# Antibody Fv design against a DUF4158 domain-containing protein

Target, a DUF4158 domain-containing protein from the Microgenomates group: MLPYFKDFDPITFLNLEGRIDEKSKPLTRVQLTRQIGQYIFFKLAPSLTDDQLDLVLKSQTSSDKFDLVSKYIPNLEERMKEELENFKLEFNINGRY

Starting Fv, numbered sequentially along each chain: VH: EVQLVESGGGVVQPGGSLRLSCAVSGFTFSDYYMHWVRQAPGKGLDWVSLIRSSEKSTYYADSVKGRFTISRDSSKNSLYLQMNSLRTEDTALYYCAKPLVLKSSGILDLPPIWGQGTMVTVSS VL: DIQMTQSPSSLSASVGDRVTITCRASQSDFSFFNWYQQKPGKAPKLLIYVDSMLESGVPSRFSGSGSGTDFTLTISSLQPEDFATYYCQQFDLSQWTFGPGTKVDIK

The predicted pose of the binder on its target:
């Protein structure tokens, strides 16, 4: 789901510790991690050809999808880091918590 | 300024055919996926079809599959919907739509853009 | 095709009420949820995009949240101009899917 970002905590990354009660944190981590991962994929999708994108979308697991994307996009880790920071910028402007 | 202008709607009998057009301007048409969405009078939004930038990747809602064909012509900046074997339940206002595009350079800046729609009425 | 449900199908509420509309999809991989407001005779207006982002010019009383296949639009203090039908939409690279809508009437 975010394979280059071991021990990633979206609550810490987005500076939300004081805005989310402890009971809600586990679900909020799942929601934000999914949101961030999908945001990154949508930002990478224009770098794929239609044929490449079709193969990625037909893959059964997120691991298989990611393996294909890594073959098609050079420097994938660097691109994902860029888009992660772009998400944070967008979130700080338009996100609500 | 981005503009999407639908045309080709009208009144047709069940079993008939119509071809809708959507003229686009204000963006690089060939770079974008394009959609048709419809809304029957007093009803909800109903996605119809998608075509990707290459023209080869097309997707249809189950309710129209086999009867409708989406196409595009980048030289004319135009999107089309060929509608065959029309049924009364196809009566709707048909919109073309440009999808939300996530910029790789930073901030998401393009919300989905809708045309004004063209009315299709299928009645005896 | 992805199946979408919305709850409730309609509601009536007073000015100042907190209103919550829920949306559920049959799957959510590589997809986002948007929320739209539509008034009679008008095209849909985007309120919330990418699950929880507020569109420019949309009042801060609107918010979106959710997990996986379950998403929620909240209006923290309903205003007279919020009389409309609200649609959720799941957005991916192969299709759009709209929920059936929730009509909000002001008492």
């Amino acid at each position: 789901m975010l394979p280059y970002f071991k021990d990633f905590d979206p609550i810490t990354f987005l500076n939300l510790e004081g805005r989310i009660d402890e009971k809600s944190k586990p679900l909020t981590r799942v929601q934000l991690t999914r949101q961030i991962g999908q945001y990154i994929f949508f930002k990478l999708a224009p770098s794929l050809t239609d044929d490449q994108l079709d193969l990625v979308l037909k893959s059964q697991t997120s691991s298989d999808k990611f393996d294909l994307v890594s073959k098609y996009i050079p420097n994938l880790e660097e691109r994902m880091k860029e888009e992660l920071e772009n998400f944070k910028l967008e979130f700080n402007i338009n996100g609500r918590y | 300024e981005v503009q999407l202008v639908e045309s080709g709607g009208g009144v047709v009998q069940p079993g008939g055919s119509l071809r809708l057009s959507c003229a686009v301007s204000g963006f690089t048409f060939s770079d974008y996926y394009m959609h048709w969405v419809r809304q029957a009078p007093g009803k909800g939004l109903d996605w119809v079809s998608l075509i990707r930038s290459s023209e080869k990747s097309t997707y249809y809602a189950d309710s129209v599959k086999g009867r409708f064909t989406i196409s595009r012509d980048s030289s004319k900046n135009s999107l089309y919907l060929q509608m065959n074997s029309l049924r009364t339940e196809d009566t709707a206002l048909y919109y073309c739509a440009k999808p939300l595009v996530l910029k790789s350079s930073g901030i998401l800046d393009l919300p989905p853009i809708w045309g004004q729609g063209t009315m299709v009425t299928v009645s005896s | 095709d992805i199946q979408m449900t919305q709850s409730p199908s309609s509601l009536s509420a007073s000015v100042g009420d907190r209103v919550t509309i829920t949306c559920r999809a049959s799957q959510s991989d590589f997809s986002f949820f948007n929320w739209y407001q539509q008034k009679p005779g008008k095209a849909p207006k985007l309120l919330i995009y990418v699950d929880s982002m507020l569109e420019s010019g949309v009042p801060s009383r609107f918010s979106g949240s959710g997990s996986g296949t379950d998403f929620t639009l909240t209006i923290s203090s309903l205003q007279p101009e919020d009389f409309a039908t609200y649609y959720c939409q799941q957005f991916d690279l192969s299709q759009w899917t709209f929920g059936p809508g929730t009509k909000v009437d002001i008492k």

Nothing was measured in a lab; all structures and effects on binding are a model's predictions.

## The heavy-chain loops and light-chain CDR-L2

Variant 1 made the heavy-chain changes S54->N and G106->Q. S54 had hydrogen-bonded to target D50, and G106 had grazed target K43 and N86. It was predicted to bind about as well as the starting design, which remained the current lead. Heavy-chain N54 kept the bond to target D50, and Q106 bonded to target K43 through its backbone, so the larger side chains probably added little.

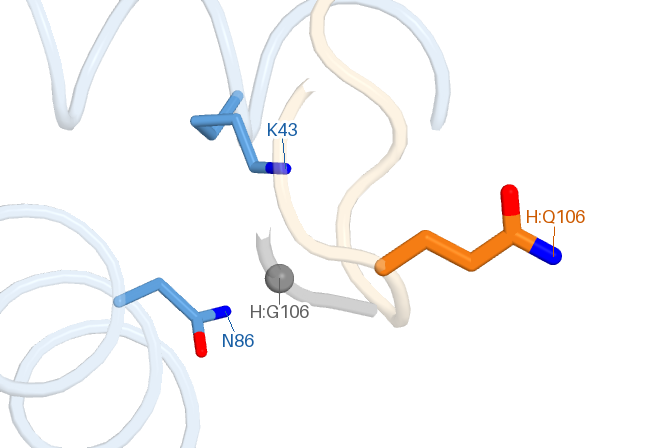
Heavy-chain G106->Q near target K43 and N86, with the old side chain gray, the new one orange and target residues blue. Here and below, any dashes link polar atoms that lie close in one sampled model; the text follows the consensus of the predictions, so the two can differ.

Variant 2 combined heavy-chain K103->L and S105->P with light-chain F91->M. The K103 backbone had bonded to target K43, S105 had made no lasting contact, and F91 had rested against target F42. The changes were expected to hurt. No reliable pose emerged, but proline may have distorted CDR-H3, or methionine may have replaced the aromatic ring poorly.

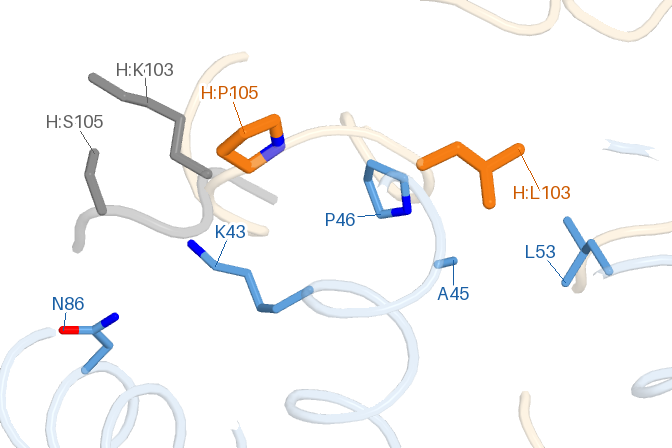
Heavy-chain K103->L and S105->P, laid onto the earlier pose, near target K43, A45 and P46.

Variant 3 carried heavy-chain Y33->K and G106->K with light-chain S52->M. Y33 had brushed target L53, G106 had brushed target K43 and N86, and S52 had hydrogen-bonded to target Q35. It was predicted to bind far worse and could not be placed with confidence. Plausible causes were the lost serine hydroxyl and a new positive charge near target K43.

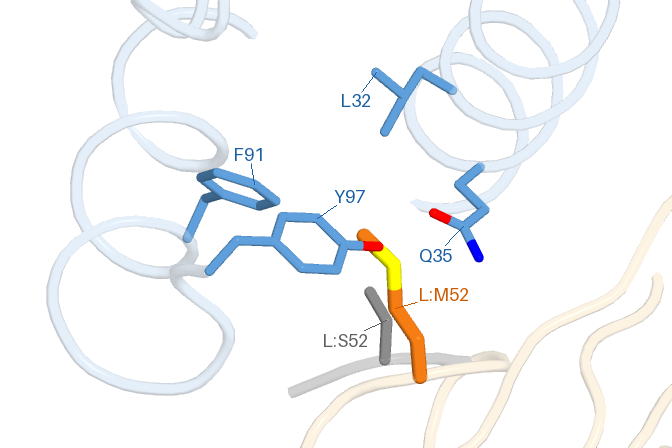
Light-chain S52->M with target L32, Q35 and F91.

Variant 4 joined heavy-chain L108->I to light-chain S31->R and D51->R. L108 had lightly touched target E90, the S31 backbone had bonded to target Q38, and D51 had formed a salt bridge with target R34. This set was expected to hurt badly. Its contacts were uncertain, though two arginines near target R34 could have turned attraction into repulsion.

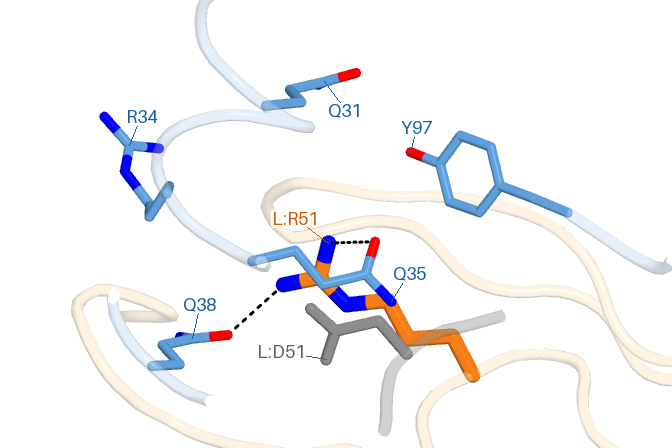
Light-chain D51->R with target Q31, R34, Q35 and Q38.

Variant 5 paired heavy-chain R52->V with light-chain D51->T. R52 had lain against target L53 and formed a salt bridge with target D54, while D51 had paired with target R34. Predicted binding was far worse, with no dependable pose. Neither replacement carries a charge, so the loss of the salt bridges was a likely cause, though their shares could not be separated.

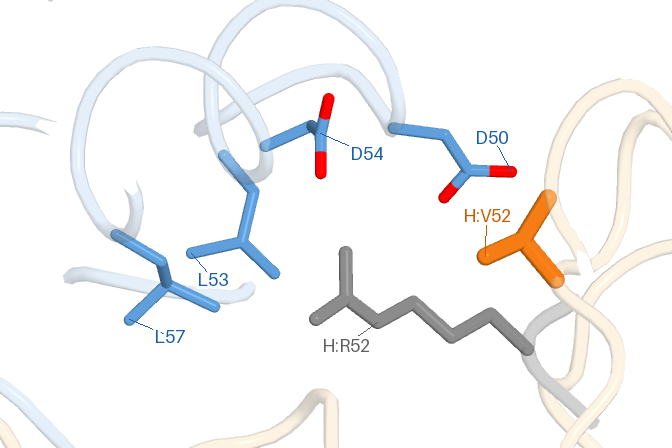
Heavy-chain R52->V with target D50, L53 and D54.

Variant 6 introduced heavy-chain L102->Y and L108->V with light-chain M53->F. L102 had packed against target F42 and K43, L108 had grazed target E90, and M53 had sat among target F87, E90, F91 and N94. It was predicted to bind better and became the current lead. Light-chain F53 kept the methionine's neighbors and reached target G95, and light-chain Y49 gained packing against target E90. Both new heavy-chain residues touched the target only lightly in this model. A phenyl ring plausibly suited the target's aromatic patch, but that change was not tested alone.

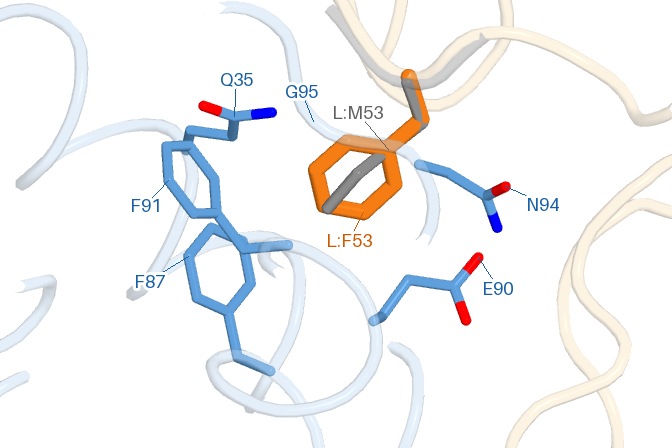
Light-chain M53->F with target F87, E90, F91, N94 and G95.

Variant 7 made the heavy-chain changes S54->T, V101->Y and V108->I. S54 had bonded to target D50, V101 had skimmed target P46, and V108 had skimmed target K43 and E90. Predicted binding was essentially unchanged, and the current lead stayed. Heavy-chain T54 kept a hydrogen bond to target D50, Y101 settled against target P46, and heavy-chain R52 gained a salt bridge with target D50. Two swaps were conservative, and the added contacts apparently brought no net benefit.

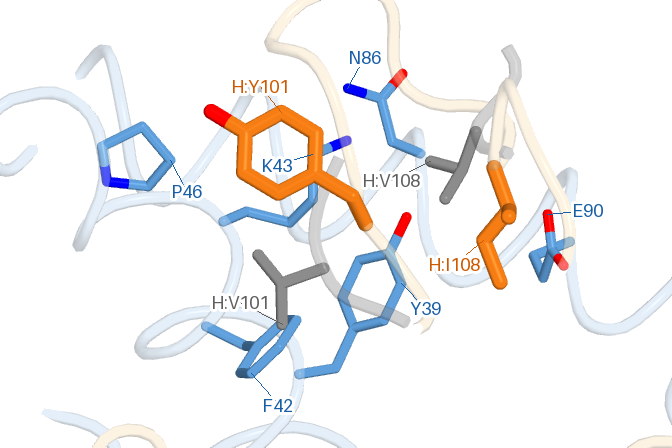
Heavy-chain V108->I and V101->Y with target K43, P46 and E90.

## The light-chain loops around target F41 and F42

Variant 8 made the light-chain changes L93->Y and S94->T. L93 had packed against target F41, F42 and L53, and S94 had lacked a stable contact. The pair was expected to help, and this variant became the current lead. Y93 lay against target F41, F42 and L57 and hydrogen-bonded to the backbone of target F42, while T94 just reached target L57. Tyrosine probably suited this site by offering both a ring and a hydroxyl, although T94 may have contributed. Hydrogen bonds also came and went elsewhere, with heavy-chain Y102 gaining one to target E90.

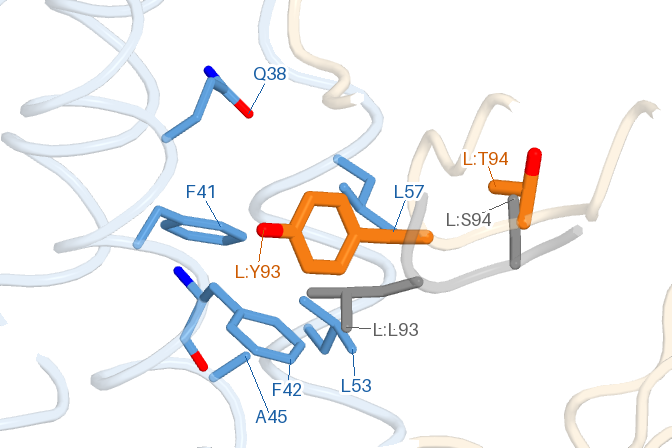
Light-chain L93->Y and S94->T with target F41, F42, L53 and L57.

Variant 9 had the single light-chain change F30->L. The phenylalanine had contacted target Q38, F41, L57 and K65. It was predicted to bind better and took over as the current lead. Leucine kept all those neighbors except target Q38. Nearby, light-chain D29 gained a salt bridge with target K65 and light-chain Y93 reached target A45, though some hydrogen bonds were lost elsewhere. The smaller side chain may have let CDR-L1 settle so that the charges could pair.

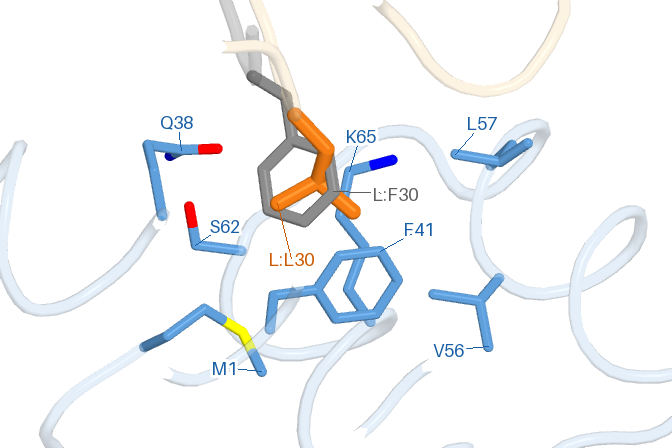
Light-chain F30->L with target Q38, F41, L57 and K65.

Variant 10 combined heavy-chain S54->P and S57->R with light-chain Y93->W. Both serines had contacted target D50, S54 through a hydrogen bond. Y93 had packed among target F41, F42, A45, L53 and L57 and bonded to the target backbone. The combination was expected to hurt severely. Heavy-chain R57 formed salt bridges with target D51 and D54, but P54 lost its contact, and W93 lost both target L53 and the backbone bond. Those losses, or strain from proline, seemingly outweighed the new charge pairs.

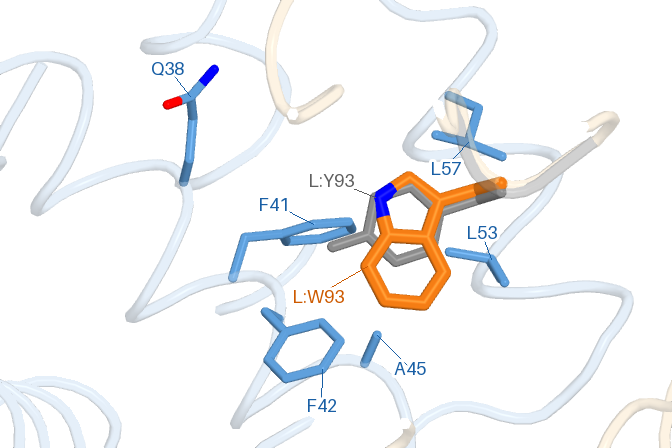
Light-chain Y93->W with target F41, F42, A45 and L57.

Variant 11 made the light-chain changes S31->N and V50->Q. Their backbones had bonded to target Q38 and Q35 respectively, and V50 had also leaned on target Y39. It was predicted to bind worse. Those contacts survived, but heavy-chain L100 lost target F42, heavy-chain Y102 lost its bond to target E90, and light-chain L30 lost target L57. The larger polar side chains may have nudged the surrounding interface out of position.

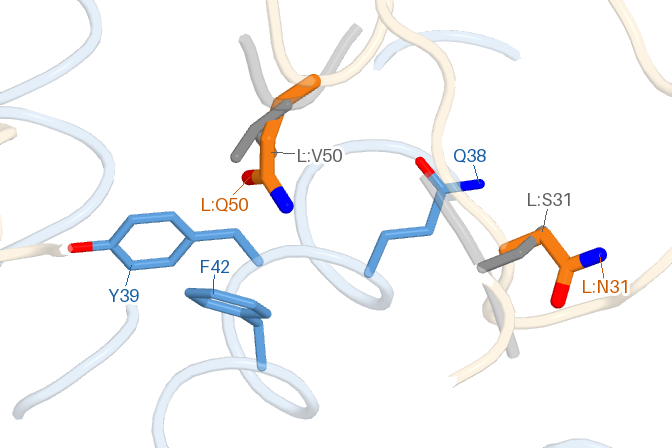
Light-chain V50->Q and S31->N with target Q38, Y39 and F42.

Variant 12 carried heavy-chain K56->H with light-chain S31->V and Y93->V. K56 had formed a salt bridge with target D51, the S31 backbone had bonded to target Q38, and Y93 had covered the hydrophobic patch around target F42. Binding was predicted to be far worse. V31 kept its backbone bond, but H56 lost the salt bridge, and V93 gave up target F41, L57 and the bond to F42. Heavy-chain R52 also switched from target D54 to D50. Valine was probably too short for the patch, and the disturbed CDR-H2 may have added to the cost.

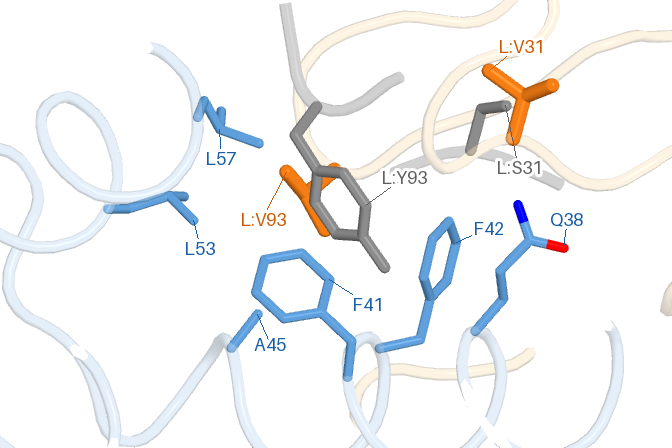
Light-chain Y93->V and S31->V with target Q38, F41, F42 and L57.

## The polar contacts at target K65, D54 and Q35

Variant 13 changed only light-chain D29->I, where aspartate had formed the salt bridge with target K65. This was expected to hurt greatly. Isoleucine found no steady partner, and heavy-chain Y102 lost its packing against target F42 and K43 and its bond to target E90. The charge pair therefore seemed to help position the Fv well beyond CDR-L1.

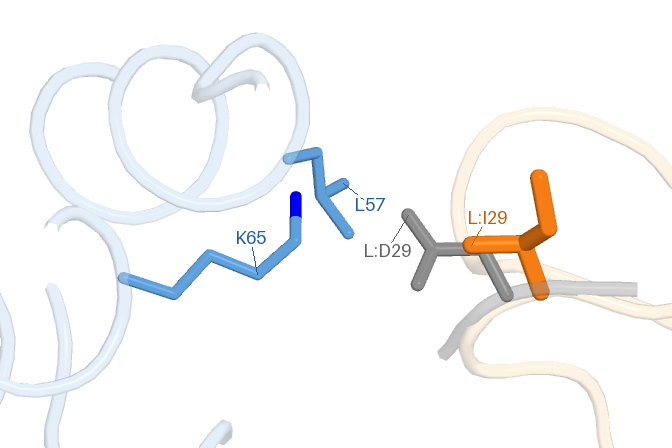
Light-chain D29->I with target L57 and K65.

Variant 14 changed only heavy-chain Y59->N, where tyrosine had hydrogen-bonded to target D54. It was predicted to bind worse. Asparagine made no lasting contact, and heavy-chain R52 came away from target L53. Although asparagine can donate a hydrogen bond, it was probably too short to span this gap.

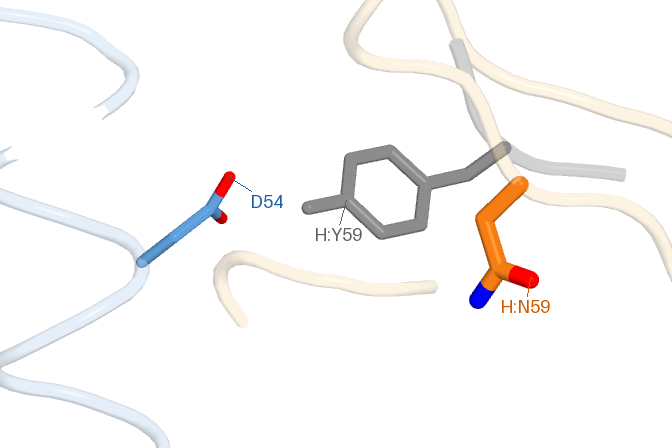
Heavy-chain Y59->N with target D54.

Variant 15 made the light-chain changes D29->G, S31->R and D51->R. D29 had paired with target K65, the S31 backbone had bonded to target Q38, and D51 had by now come to rest against target Q35. The result was far worse predicted binding. All three replacements made only glancing contacts, and heavy-chain Y102 lost target E90. Losing D29 may have been enough, given variant 13, and the arginines probably suited a surface bearing target R34 and K65 poorly.

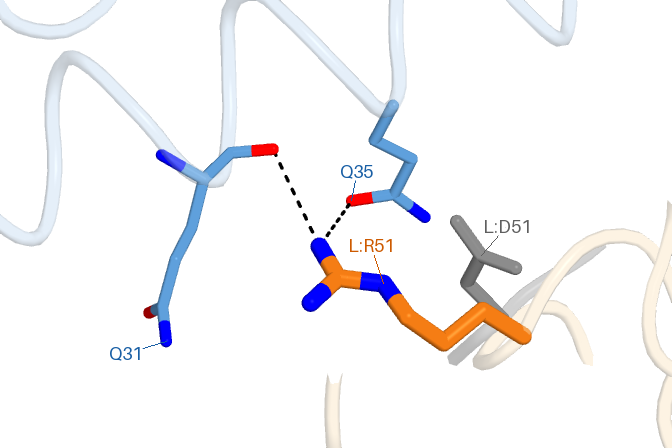
Light-chain D51->R with target Q31 and Q35.

## CDR-H3, CDR-L2 and the helix around target E90

Variant 16 joined heavy-chain Y102->D and I107->H to light-chain S28->D. Y102 had packed among target Y39, F42, K43 and E90 and hydrogen-bonded to the last. I107 had lain against target N86, L89 and E90, and S28 had lacked a steady partner. It was predicted to bind far worse. D102 lost contact and H107 only grazed target K43. Light-chain D28 gained a salt bridge with target R34, but light-chain D29 lost its own with target K65. Lost packing and a negative charge near target E90 were likely contributors.

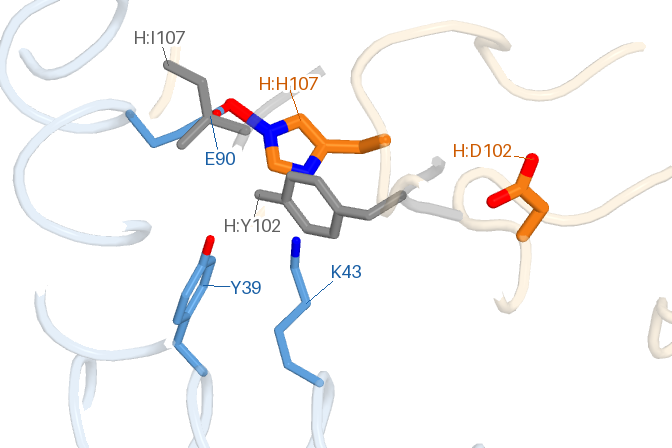
Heavy-chain Y102->D and I107->H near target Y39, K43 and E90, with the earlier binder laid onto the new pose.

Variant 17 made the heavy-chain changes K56->S and I107->E. K56 had paired with target D51, and I107 had packed against target N86, L89 and E90. The pair was expected to hurt. Neither replacement held a stable contact. Serine cannot form a salt bridge, and glutamate was probably both too polar for target L89 and repelled by target E90.

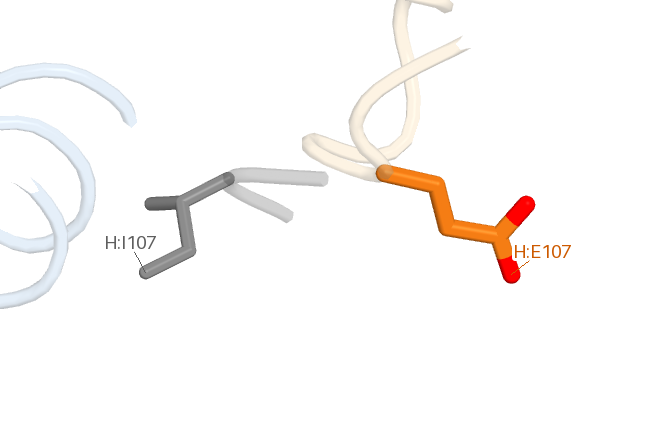
Heavy-chain I107->E, with the earlier binder laid onto the new pose and no target residue in view.

Variant 18 combined heavy-chain V101->Y with light-chain D29->Q and F53->K. V101 had made no steady contact, D29 had paired with target K65, and F53 had nestled among target Y39, F87, E90, F91, N94 and G95. It was predicted to bind far worse and gave no trustworthy pose. Since V101->Y had been tolerated within variant 7, the likelier causes were the neutralized aspartate and a lysine in the aromatic patch.

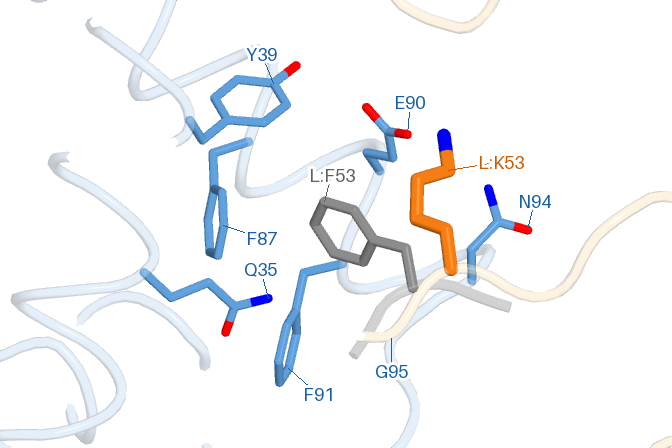
Light-chain F53->K, laid onto the earlier pose, near target Y39, F87, E90 and F91.

## The whole interface

The best design overall was variant 9, which was predicted to bind far better than the start. It carried heavy-chain L102->Y and L108->V with light-chain F30->L, M53->F, L93->Y and S94->T.

Final Fv: VH: EVQLVESGGGVVQPGGSLRLSCAVSGFTFSDYYMHWVRQAPGKGLDWVSLIRSSEKSTYYADSVKGRFTISRDSSKNSLYLQMNSLRTEDTALYYCAKPLVYKSSGIVDLPPIWGQGTMVTVSS VL: DIQMTQSPSSLSASVGDRVTITCRASQSDLSFFNWYQQKPGKAPKLLIYVDSFLESGVPSRFSGSGSGTDFTLTISSLQPEDFATYYCQQFDYTQWTFGPGTKVDIK

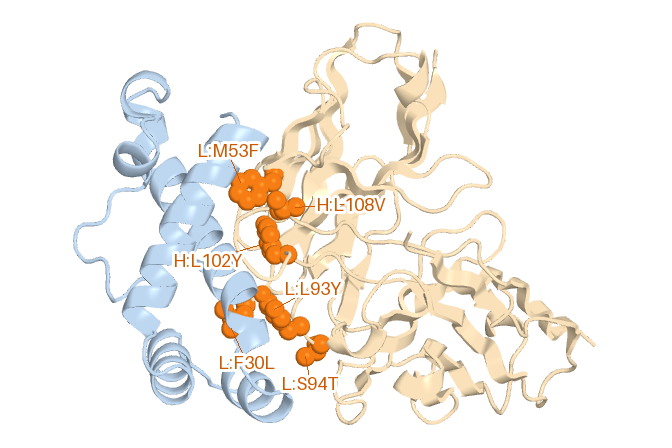
The whole final complex, with the target pale blue, the binder pale orange and side chains that differ from the start as orange spheres.

The predictions favored aromatic side chains on the target's hydrophobic patches: light-chain F53 against target F87 and F91, light-chain Y93 against target F41 and F42, and heavy-chain Y102 between target F42 and E90. Both tyrosines also made hydrogen bonds. Aliphatic side chains suited light-chain position 30, where leucine beat phenylalanine, and apparently heavy-chain position 107.

Around this core, the predictions favored an acid at light-chain position 29 for target K65 and a long hydrogen-bond donor at heavy-chain position 59 for target D54. Positive charges at heavy-chain positions 52 and 56 matched the target's acidic D50, D51 and D54. The evidence was firmest for light-chain positions 29 and 30 and heavy-chain position 59, the only ones changed alone.

The predictions argued against removing those charge pairs, putting charged residues in the packing positions, and placing arginines together at light-chain positions 31 and 51. Variants with proline in the heavy-chain loops, larger polar residues at light-chain positions 31 and 50, or valine or tryptophan at light-chain position 93 were also expected to bind worse, though each of those changes came with others.